Minibinder designs against a Methanobrevibacter winged helix-turn-helix domain-containing protein

Target sequence: MSEQKPIQIFSNPNENIGVNVIKSPVKLTILEMLRNNAMEFDEIVNNVGKSKSTVSVHLKSLREDGIISYKVHPVDNRKKIFYLNSKYLGSVDLKEKKN

Starting binder sequence: SMEEKEEEVKEYYFEVRSNAYKAMAIIDKEKYSEEDIKELKRLIRRIRFLIKKALEVLEEVKKMPNIDEKILENINIDIFLAQGHLGVVLHMAQ

Modelled complex:
């Protein structure tokens, strides 16, 4: 009986409870994995189930936003180990000016 | 104790994640019943409530003496990810 009309009741702009800038399920999945431990690029790709290029674009976006960072692998300096910027996350401004 | 506060926030985060997945399952349906709309509203309201509770716990921890920085970081991570789940649900629902 109900129409296919979009669920507009969930676009209420007055409900401001600190929604952050993450609106991508792929980005959220990556961050969920990094919550558990720092990971190499290939590990992230294997667990996300997306192409290397897709994962790379999301990691770049997250790094540019300051949400994650990386360090060089201690044994193989061609590899990057990604981790959450946990101290930055505590200082993130919940209202982000859009460019 | 701070450890109890950290566990409390973690439990809020897991419930937010669970409710967000339920909300996403409703949003993915081809048709929505009146009950689906009511349940989705309830889930989003519950998620917002849980995030508010987690933020209140964070403020309590910030007022405690001898703050353990690792516990504070873990709380901040869980709140940030809880907010991310809400953001994804709201974005998908539009």
């Amino acid at each position: 009986m109900s129409e296919q009309k979009p669920i507009q009741i969930f676009s209420n702009p007055n409900e401001n409870i600190g929604v952050n800038v993450i609106k991508s399920p792929v980005k959220l999945t990556i961050l969920e994995m990094l919550r558990n431990n720092a990971m190499e690029f290939d590990e992230i790709v294997n667990n996300v189930g997306k192409s290397k290029s897709t994962v790379s674009v999301h990691l770049k976006s997250l790094r540019e936003d300051g949400i994650i960072s990386y360090k060089v692998h201690p044994v193989d300096n061609r590899k990057k180990i990604f981790y959450l910027n946990s101290k930055y996350l505590g200082s993130v401004d919940l209202k982000e000016k859009k460019n | 104790s701070m450890e109890e506060k950290e566990e409390e926030v973690k439990e809020y985060y897991f419930e937010v994640r669970s409710n967000a997945y339920k909300a996403m399952a409703i949003i993915d349906k081809e048709k929505y019943s009146e009950e689906d709309i009511k349940e989705l509203k309830r889930l989003i309201r519950r998620i917002r409530f849980l995030i508010k509770k987690a933020l209140e716990v964070l403020e309590e921890v910030k007022k405690m003496p001898n703050i353990d920085e690792k516990i504070l970081e873990n709380i901040n991570i869980d709140i940030f990810l809880a907010q991310g789940h809400l953001g994804v649900v709201l974005h998908m629902a539009q």

All structures and outcomes here are computed predictions, and none has been tested by experiment.

Design 1. It seems from the prediction that the R48→A/L81→Q/Q94→M variant binds far less strongly than the starting binder, our first reference. It finds no reliable position on the target. Alanine cannot keep binder R48's salt bridge and backbone hydrogen bond to target E15, and glutamine puts a polar group where binder L81 lay against target L31 and R35. Either could be costly, while binder Q94 had no lasting contact to lose.

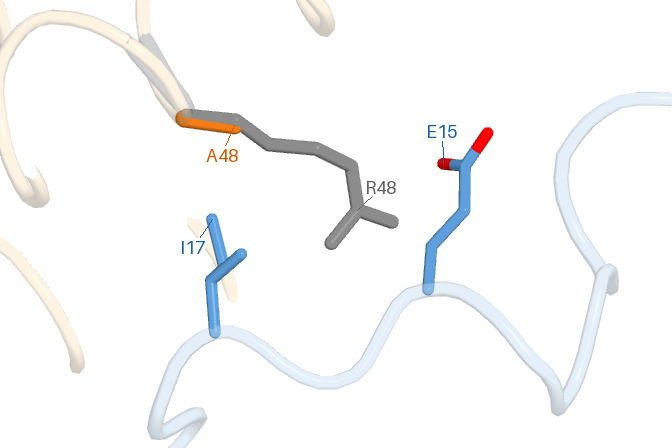
Binder R48→A overlaid on the reference pose near target E15 and I17, with the old side chain gray, the new one orange and target residues blue. In every panel, a dashed line is a polar contact in that particular model; the text follows the consensus of the predictions, so the two can differ.

Design 2. L40→N/G87→A: a worse predicted binder. In binder helix 2, asparagine gives up the leucine's hydrophobic contact with target I7. In helix 3, the new alanine meets target V19, but neighbouring binder Q83 and L86 lose their hold on target G18 and V19. Either swap could be responsible.

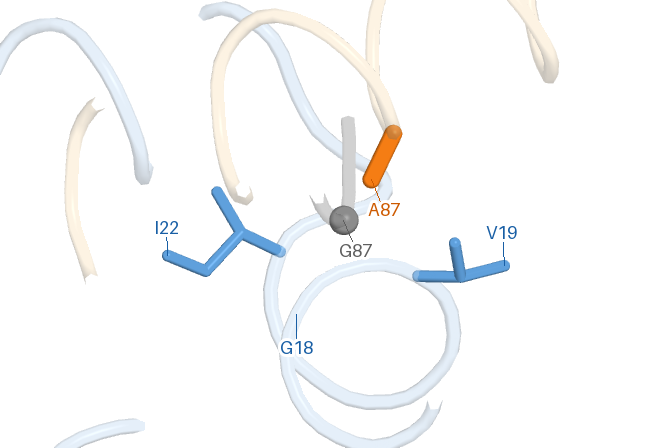
Binder G87→A beside target G18, V19 and I22.

Design 3. Predicted binding with Y32→L/Q83→I holds, and the reference stays. Binder loop position 32 makes no lasting contact with either side chain. Isoleucine cannot form binder Q83's hydrogen bond to the target G18 backbone, and rests against target I17 as the binder moves. The hydrophobic contact may make up for the polar one.

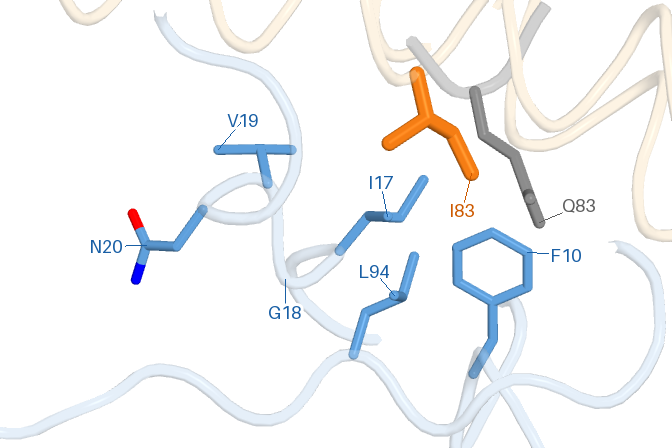
Binder Q83→I with target I17, G18, V19 and N20.

Design 4. The R17→Y/E73→P variant is predicted to bind less strongly than the reference. Tyrosine in binder helix 1 still touches target E32 but cannot keep the arginine's salt bridge. Proline loses binder E73's hydrogen bond to target S86 and may also disturb helix 3, since it lacks a backbone NH.

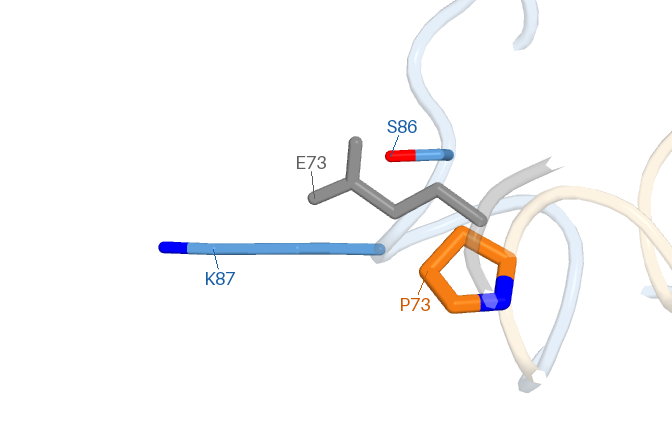
Binder E73→P next to target S86 and K87.

Design 5. Y32→R/K41→E: a better predicted binder, and the new reference. The long arginine brings the binder loop just within reach of target Q4 and K5. Binder position 41 goes from grazing target I9 to grazing target F10. Contacts this faint do not explain the gain.

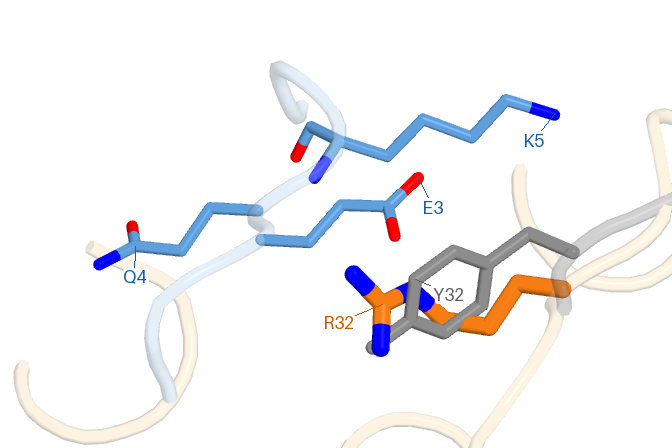
Binder Y32→R near target E3, Q4 and K5, with the old binder overlaid on the new pose.

Design 6. Modelled binding with I44→M/N76→Q worsens. Neither side chain at binder position 44 holds the target, and glutamine at 76 meets target G90 as asparagine did. The losses lie elsewhere, with binder I77 leaving target S86 and binder L86 leaving target V19. The longer side chains may seat helix 3 less well.

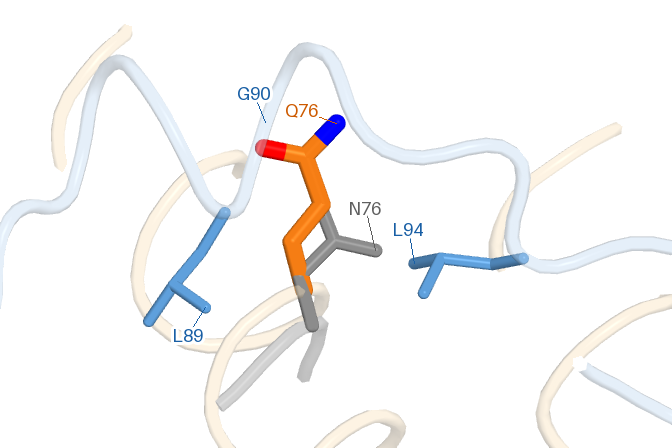
Binder N76→Q beside target L89, G90 and L94.

Design 7. The I77→V/G87→S variant appears in the model to bind more strongly than the reference, and replaces it. Valine keeps the isoleucine's contacts with target L84 and S86 using less bulk. Serine adds a hydrogen bond to the target N20 backbone, where glycine only brushed the loop. Binder I44 now reaches target I9, and binder E73 trades its hydrogen bond to target S86 for contact with target K87. The serine's bond is a plausible source of the gain, though neither swap is tested alone.

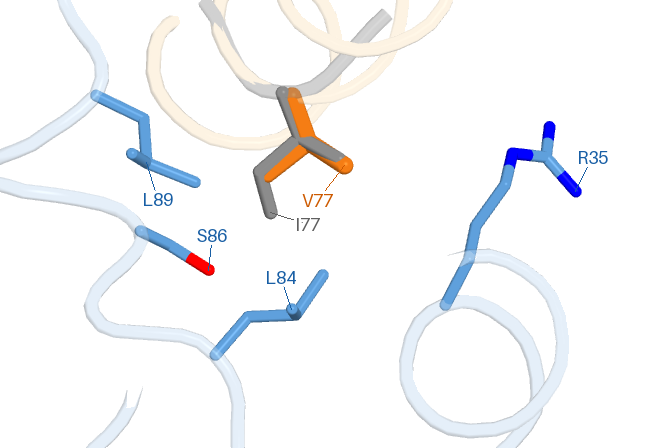
Binder I77→V among target R35, L84, S86 and L89.

Design 8. I37→Y/V88→Y: a far worse predicted binder. Tyrosine at binder position 37 loses the contact with target I7. At 88 it still meets target K23, P25 and L28, but no longer I22. The binder moves, breaking the backbone hydrogen bond from its F80 to target N20. The ring may be too large for the space that valine filled.

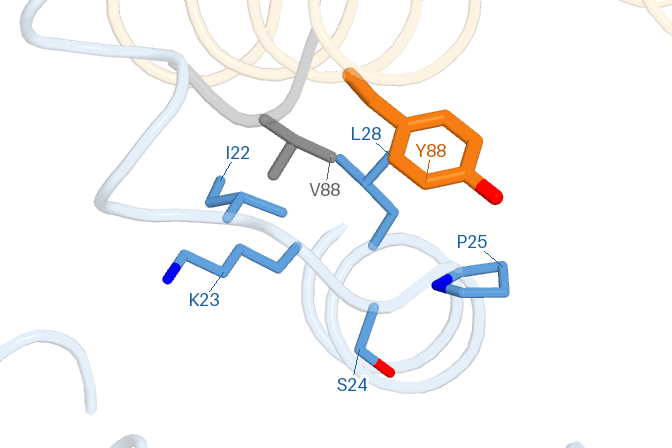
Binder V88→Y against target I22, K23, S24, P25 and L28.

Design 9. Predicted binding with N76→D/L81→V worsens sharply. The binder is displaced: position 76 leaves target G90, position 81 leaves target L31 and R35, and binder Y13 loses its hydrogen bond to target E32. Valine is probably too short to do the leucine's job, and aspartate brings a charge to a close contact that was neutral.

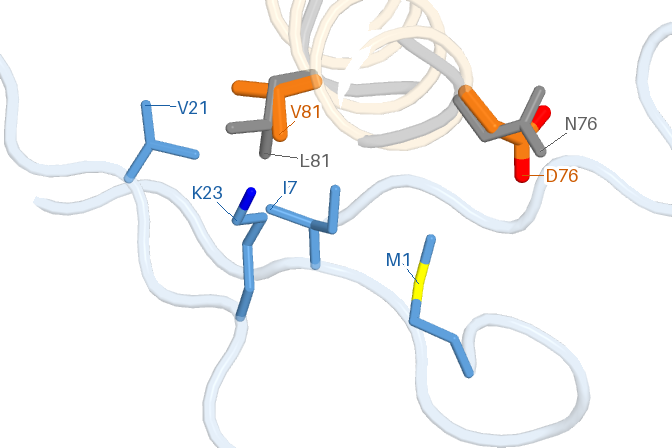
Binder L81→V/N76→D with target M1, I7, V21 and K23, the old binder overlaid on the new pose.

Design 10. The V77→M/S87→V variant is expected to bind far less strongly than the reference. Methionine reaches target R35 and L89, keeping L84 but leaving S86. Valine touches target V19 but has no hydroxyl to bond with the target N20 backbone. The binder settles differently and its helix 1 loses contacts with target R35, which suggests that the added bulk pushes helix 3 out of place.

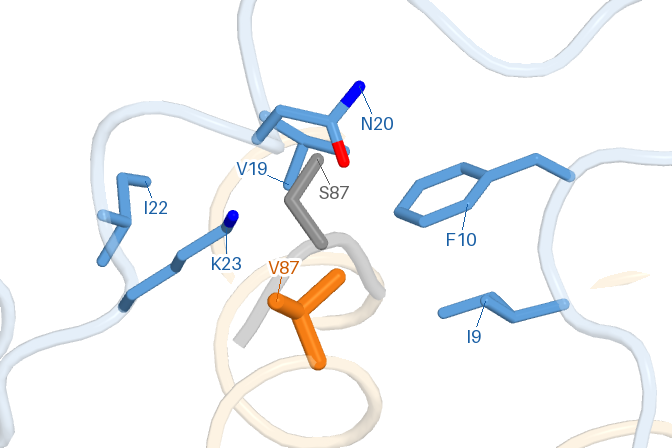
Binder S87→V near target V19, N20, I22 and K23.

Design 11. E69→S/Q83→N: a worse binder in the prediction. Binder position 69 stays clear of the target. Asparagine, a carbon shorter than glutamine, loses the hydrogen bond to the target G18 backbone. The repositioned binder gains hydrogen bonds to target V19, S86 and G90, but gives up contacts with target I9 and I17. Those hydrophobic contacts may be worth more than the new bonds.

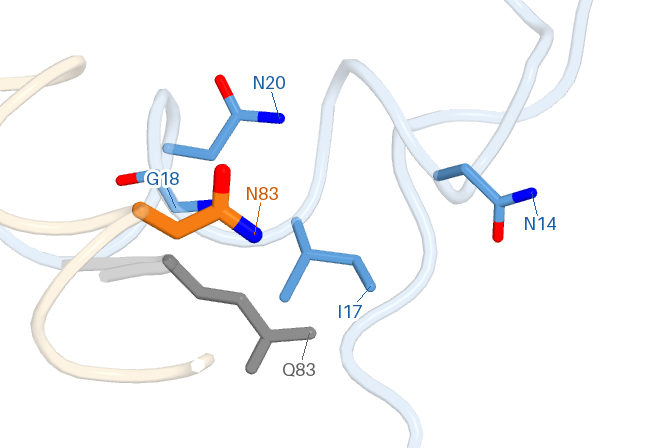
Binder Q83→N near target N14, I17, G18 and N20.

Design 12. Computed binding with A20→G/I44→V/K52→R improves, and all three swaps are carried into the reference. In binder helix 2, valine keeps the contact with target I9, while arginine lies against target I17, which lysine only grazed. Binder G20 makes no contact itself, but its neighbour Y21 gains a hydrogen bond to target E32. Binder R17 now touches that glutamate without a salt bridge. Better cover of target I17 and the rearrangement around target E32 may both contribute.

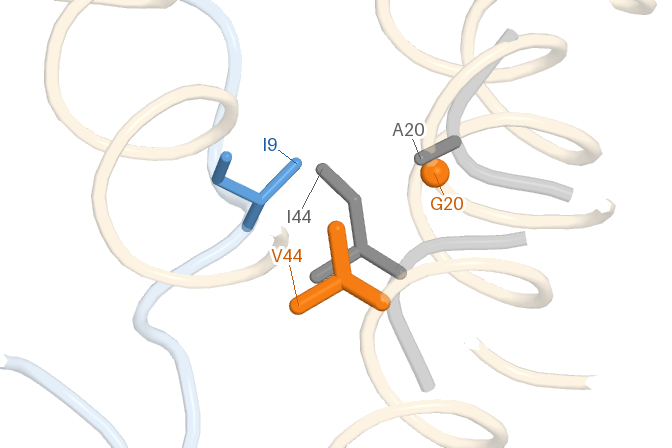
Binder I44→V/A20→G, shown with target I9.

Design 13. It seems that the L40→M/R52→M/V77→D variant binds far less strongly than the reference, as the prediction cannot place it reliably. Binder L40 had covered target I7 and I9, and binder R52 had covered target I17. The methionines are at least hydrophobic, so the likeliest problem is aspartate, which puts a charge where binder V77 sat against target L84 and S86.

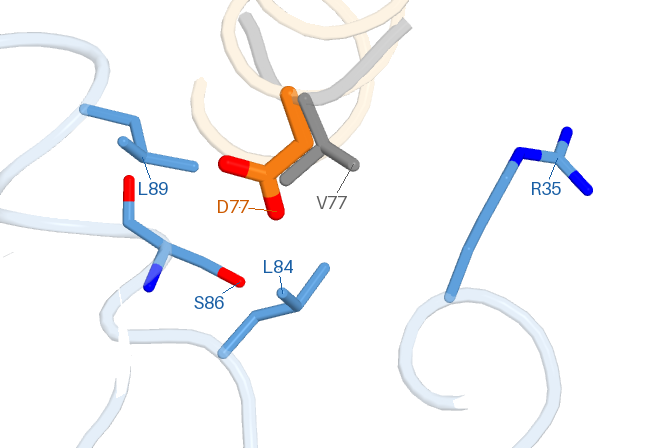
Binder V77→D overlaid on the reference pose among target R35, L84, S86 and L89.

Design 14. E73→V/F80→M/L81→N: a much worse predicted binder, with no dependable placement. Binder F80 had nestled among target N20, I22, I67, L89 and L94, a largely hydrophobic site that flexible methionine may fill poorly. Asparagine makes binder position 81 short and polar beside target L31. Binder E73, which touched target S86 and K87, also loses its charge, so the causes cannot be separated.

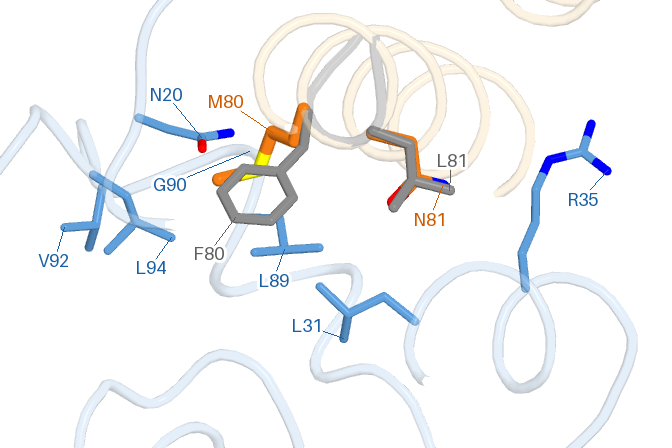
Binder F80→M/L81→N overlaid on the reference pose near target N20, L31, R35, L89 and L94.

Design 15. Predicted binding with R32→K/L40→A/L81→M holds, leaving the reference unchanged. Lysine keeps the binder loop against target I7 but drops the hydrogen bonds to target Q4. Alanine loses target I7 and I9, so binder L40 looks dispensable here. Methionine keeps target L31 and E32, and binder R17 regains its salt bridge to the latter. Unlike glutamine, valine and asparagine, methionine is both long and nonpolar, which may be why binder position 81 tolerates it.

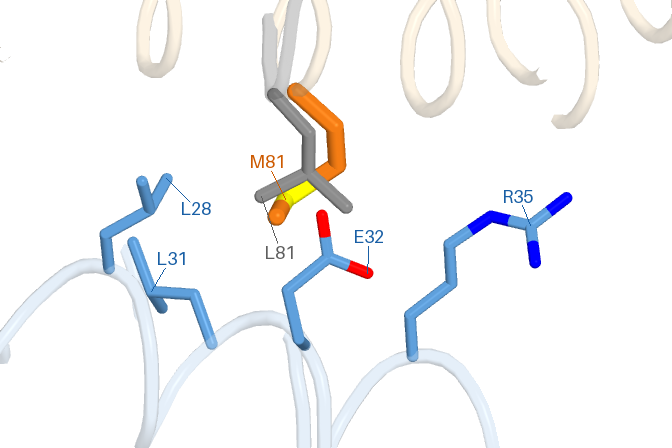
Binder L81→M against target L28, L31, E32 and R35.

Design 16. The E73→Y/Q83→L variant is modelled as binding less strongly than the reference. Tyrosine keeps target S86 but loses K87, whose positive charge suited the glutamate. Leucine leaves target G18 for V19 and L94. The binder slides, and the loss of contacts from its I51 and R52 to target I17, and from its N76 to target G90, may outweigh the new ones.

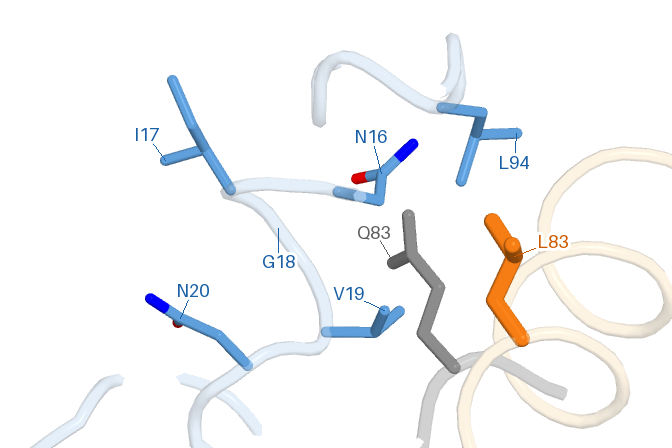
Binder Q83→L among target I17, G18, V19, N20 and L94.

Design 17. Q83→Y/H91→D: a weaker predicted binder. Tyrosine reaches target L94 instead of G18. Aspartate touches target K23 as histidine did, with no salt bridge despite the opposite charges. Binder L40 and I51 lose target I7 and I17, and binder R32 loses a hydrogen bond to target Q4, perhaps because the bulky ring disturbs the fit.

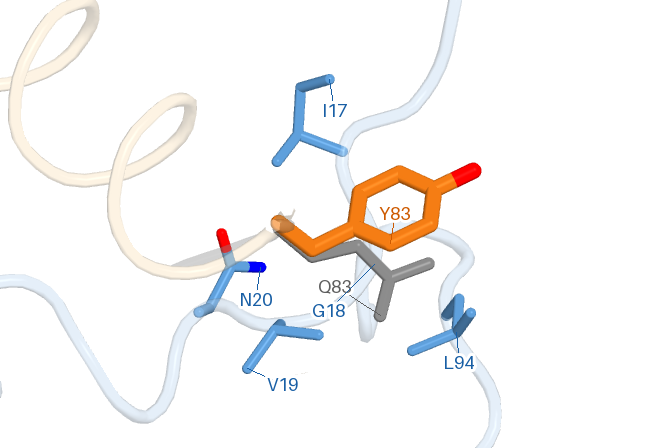
Binder Q83→Y beside target G18, V19, N20 and L94.

Design 18. Expected binding with E30→D/Q83→M holds, and neither swap is kept. The shorter aspartate gives up a faint contact with target Q4. Methionine, unbranched like glutamine, stays on target G18 and adds V19, N20 and L94. These gains may be offset as binder I51 leaves target I17 and binder R32 loses a hydrogen bond to target Q4.

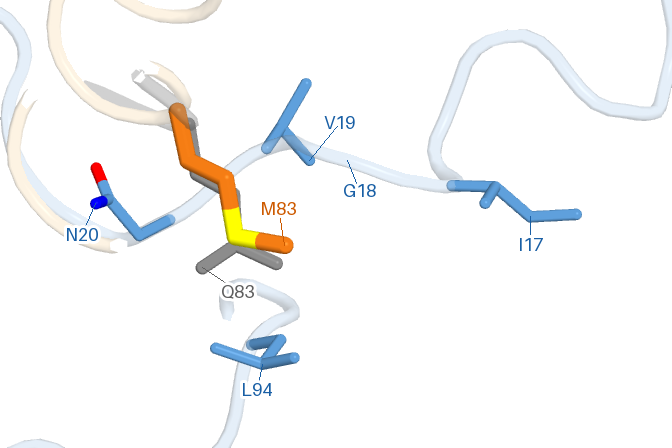
Binder Q83→M with target G18, V19, N20 and L94.

Design 19. The F80→H/L86→S variant is predicted to bind far less strongly than the reference, and has no well-defined position on the target. Binder L86 only skimmed target N16 and G18, which points to F80 as the likelier loss. Histidine keeps a ring, but a smaller, polar one that is poorly matched to target I22, I67, L89 and L94. The serine could also weaken binder helix 3.

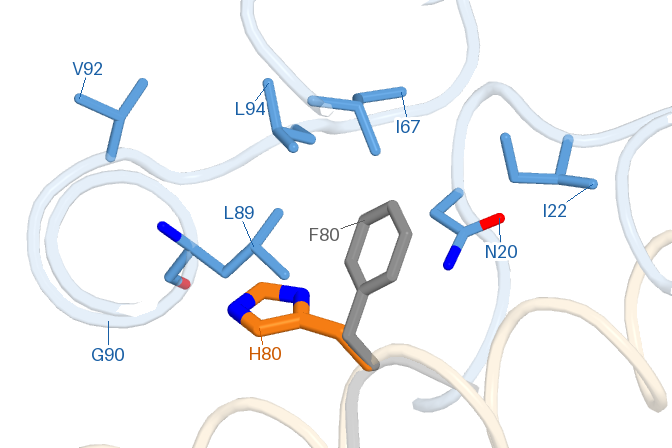
Binder F80→H overlaid on the reference pose among target N20, I22, I67, L89 and L94.

The best overall is design 12, which carries A20→G/Y32→R/K41→E/I44→V/K52→R/I77→V/G87→S. It has a confidently modelled interface and is predicted to bind far better than the starting binder.

Final binder sequence: SMEEKEEEVKEYYFEVRSNGYKAMAIIDKEKRSEEDIKELERLVRRIRFLIRKALEVLEEVKKMPNIDEKILENINVDIFLAQGHLSVVLHMAQ

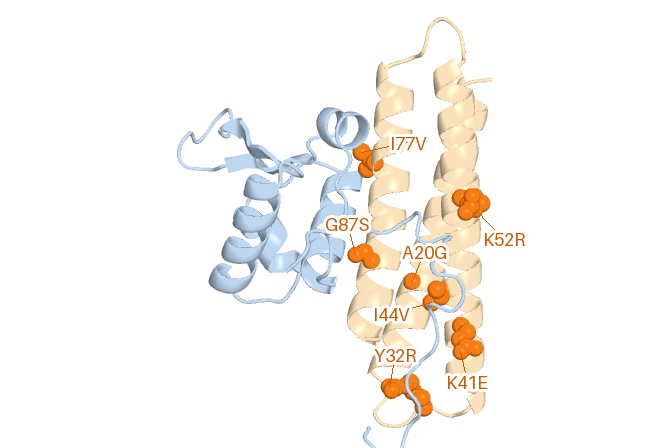
The whole final complex, with the target pale blue, the binder pale orange and side chains that differ from the start as orange spheres.

The predictions favor an interface built on binder helix 3, although every design combines swaps and single-position preferences remain inferences. Binder position 80 suits phenylalanine, set among target I22, I67, L89 and L94. Binder position 81 suits leucine or methionine against target L31. Around them, compact side chains are favored: binder V77 against target L84 and S86, S87 bonding to the target N20 backbone, and V88 against the target stretch from I22 to L28. Binder position 83 is more forgiving, accepting glutamine, isoleucine or methionine, while no design that replaces binder E73 or N76 matches its reference.

Polar partners surround this core in the best model. Binder Y13, Y21 and H85 hydrogen-bond to target E32, binder D78 forms a salt bridge with target R35, and binder R48 bonds to the target E15 backbone. On the flank, binder R32, V44, I51 and R52 cover target I7, I9 and I17 with nonpolar groups, including the arginines' carbon chains.

The predictions argue against polar or smaller residues at binder positions 80 and 81, charge at 76 or 77, and added bulk at 77, 87 or 88. They also give little reward for a new contact that comes at the cost of moving the binder off the target's isoleucines.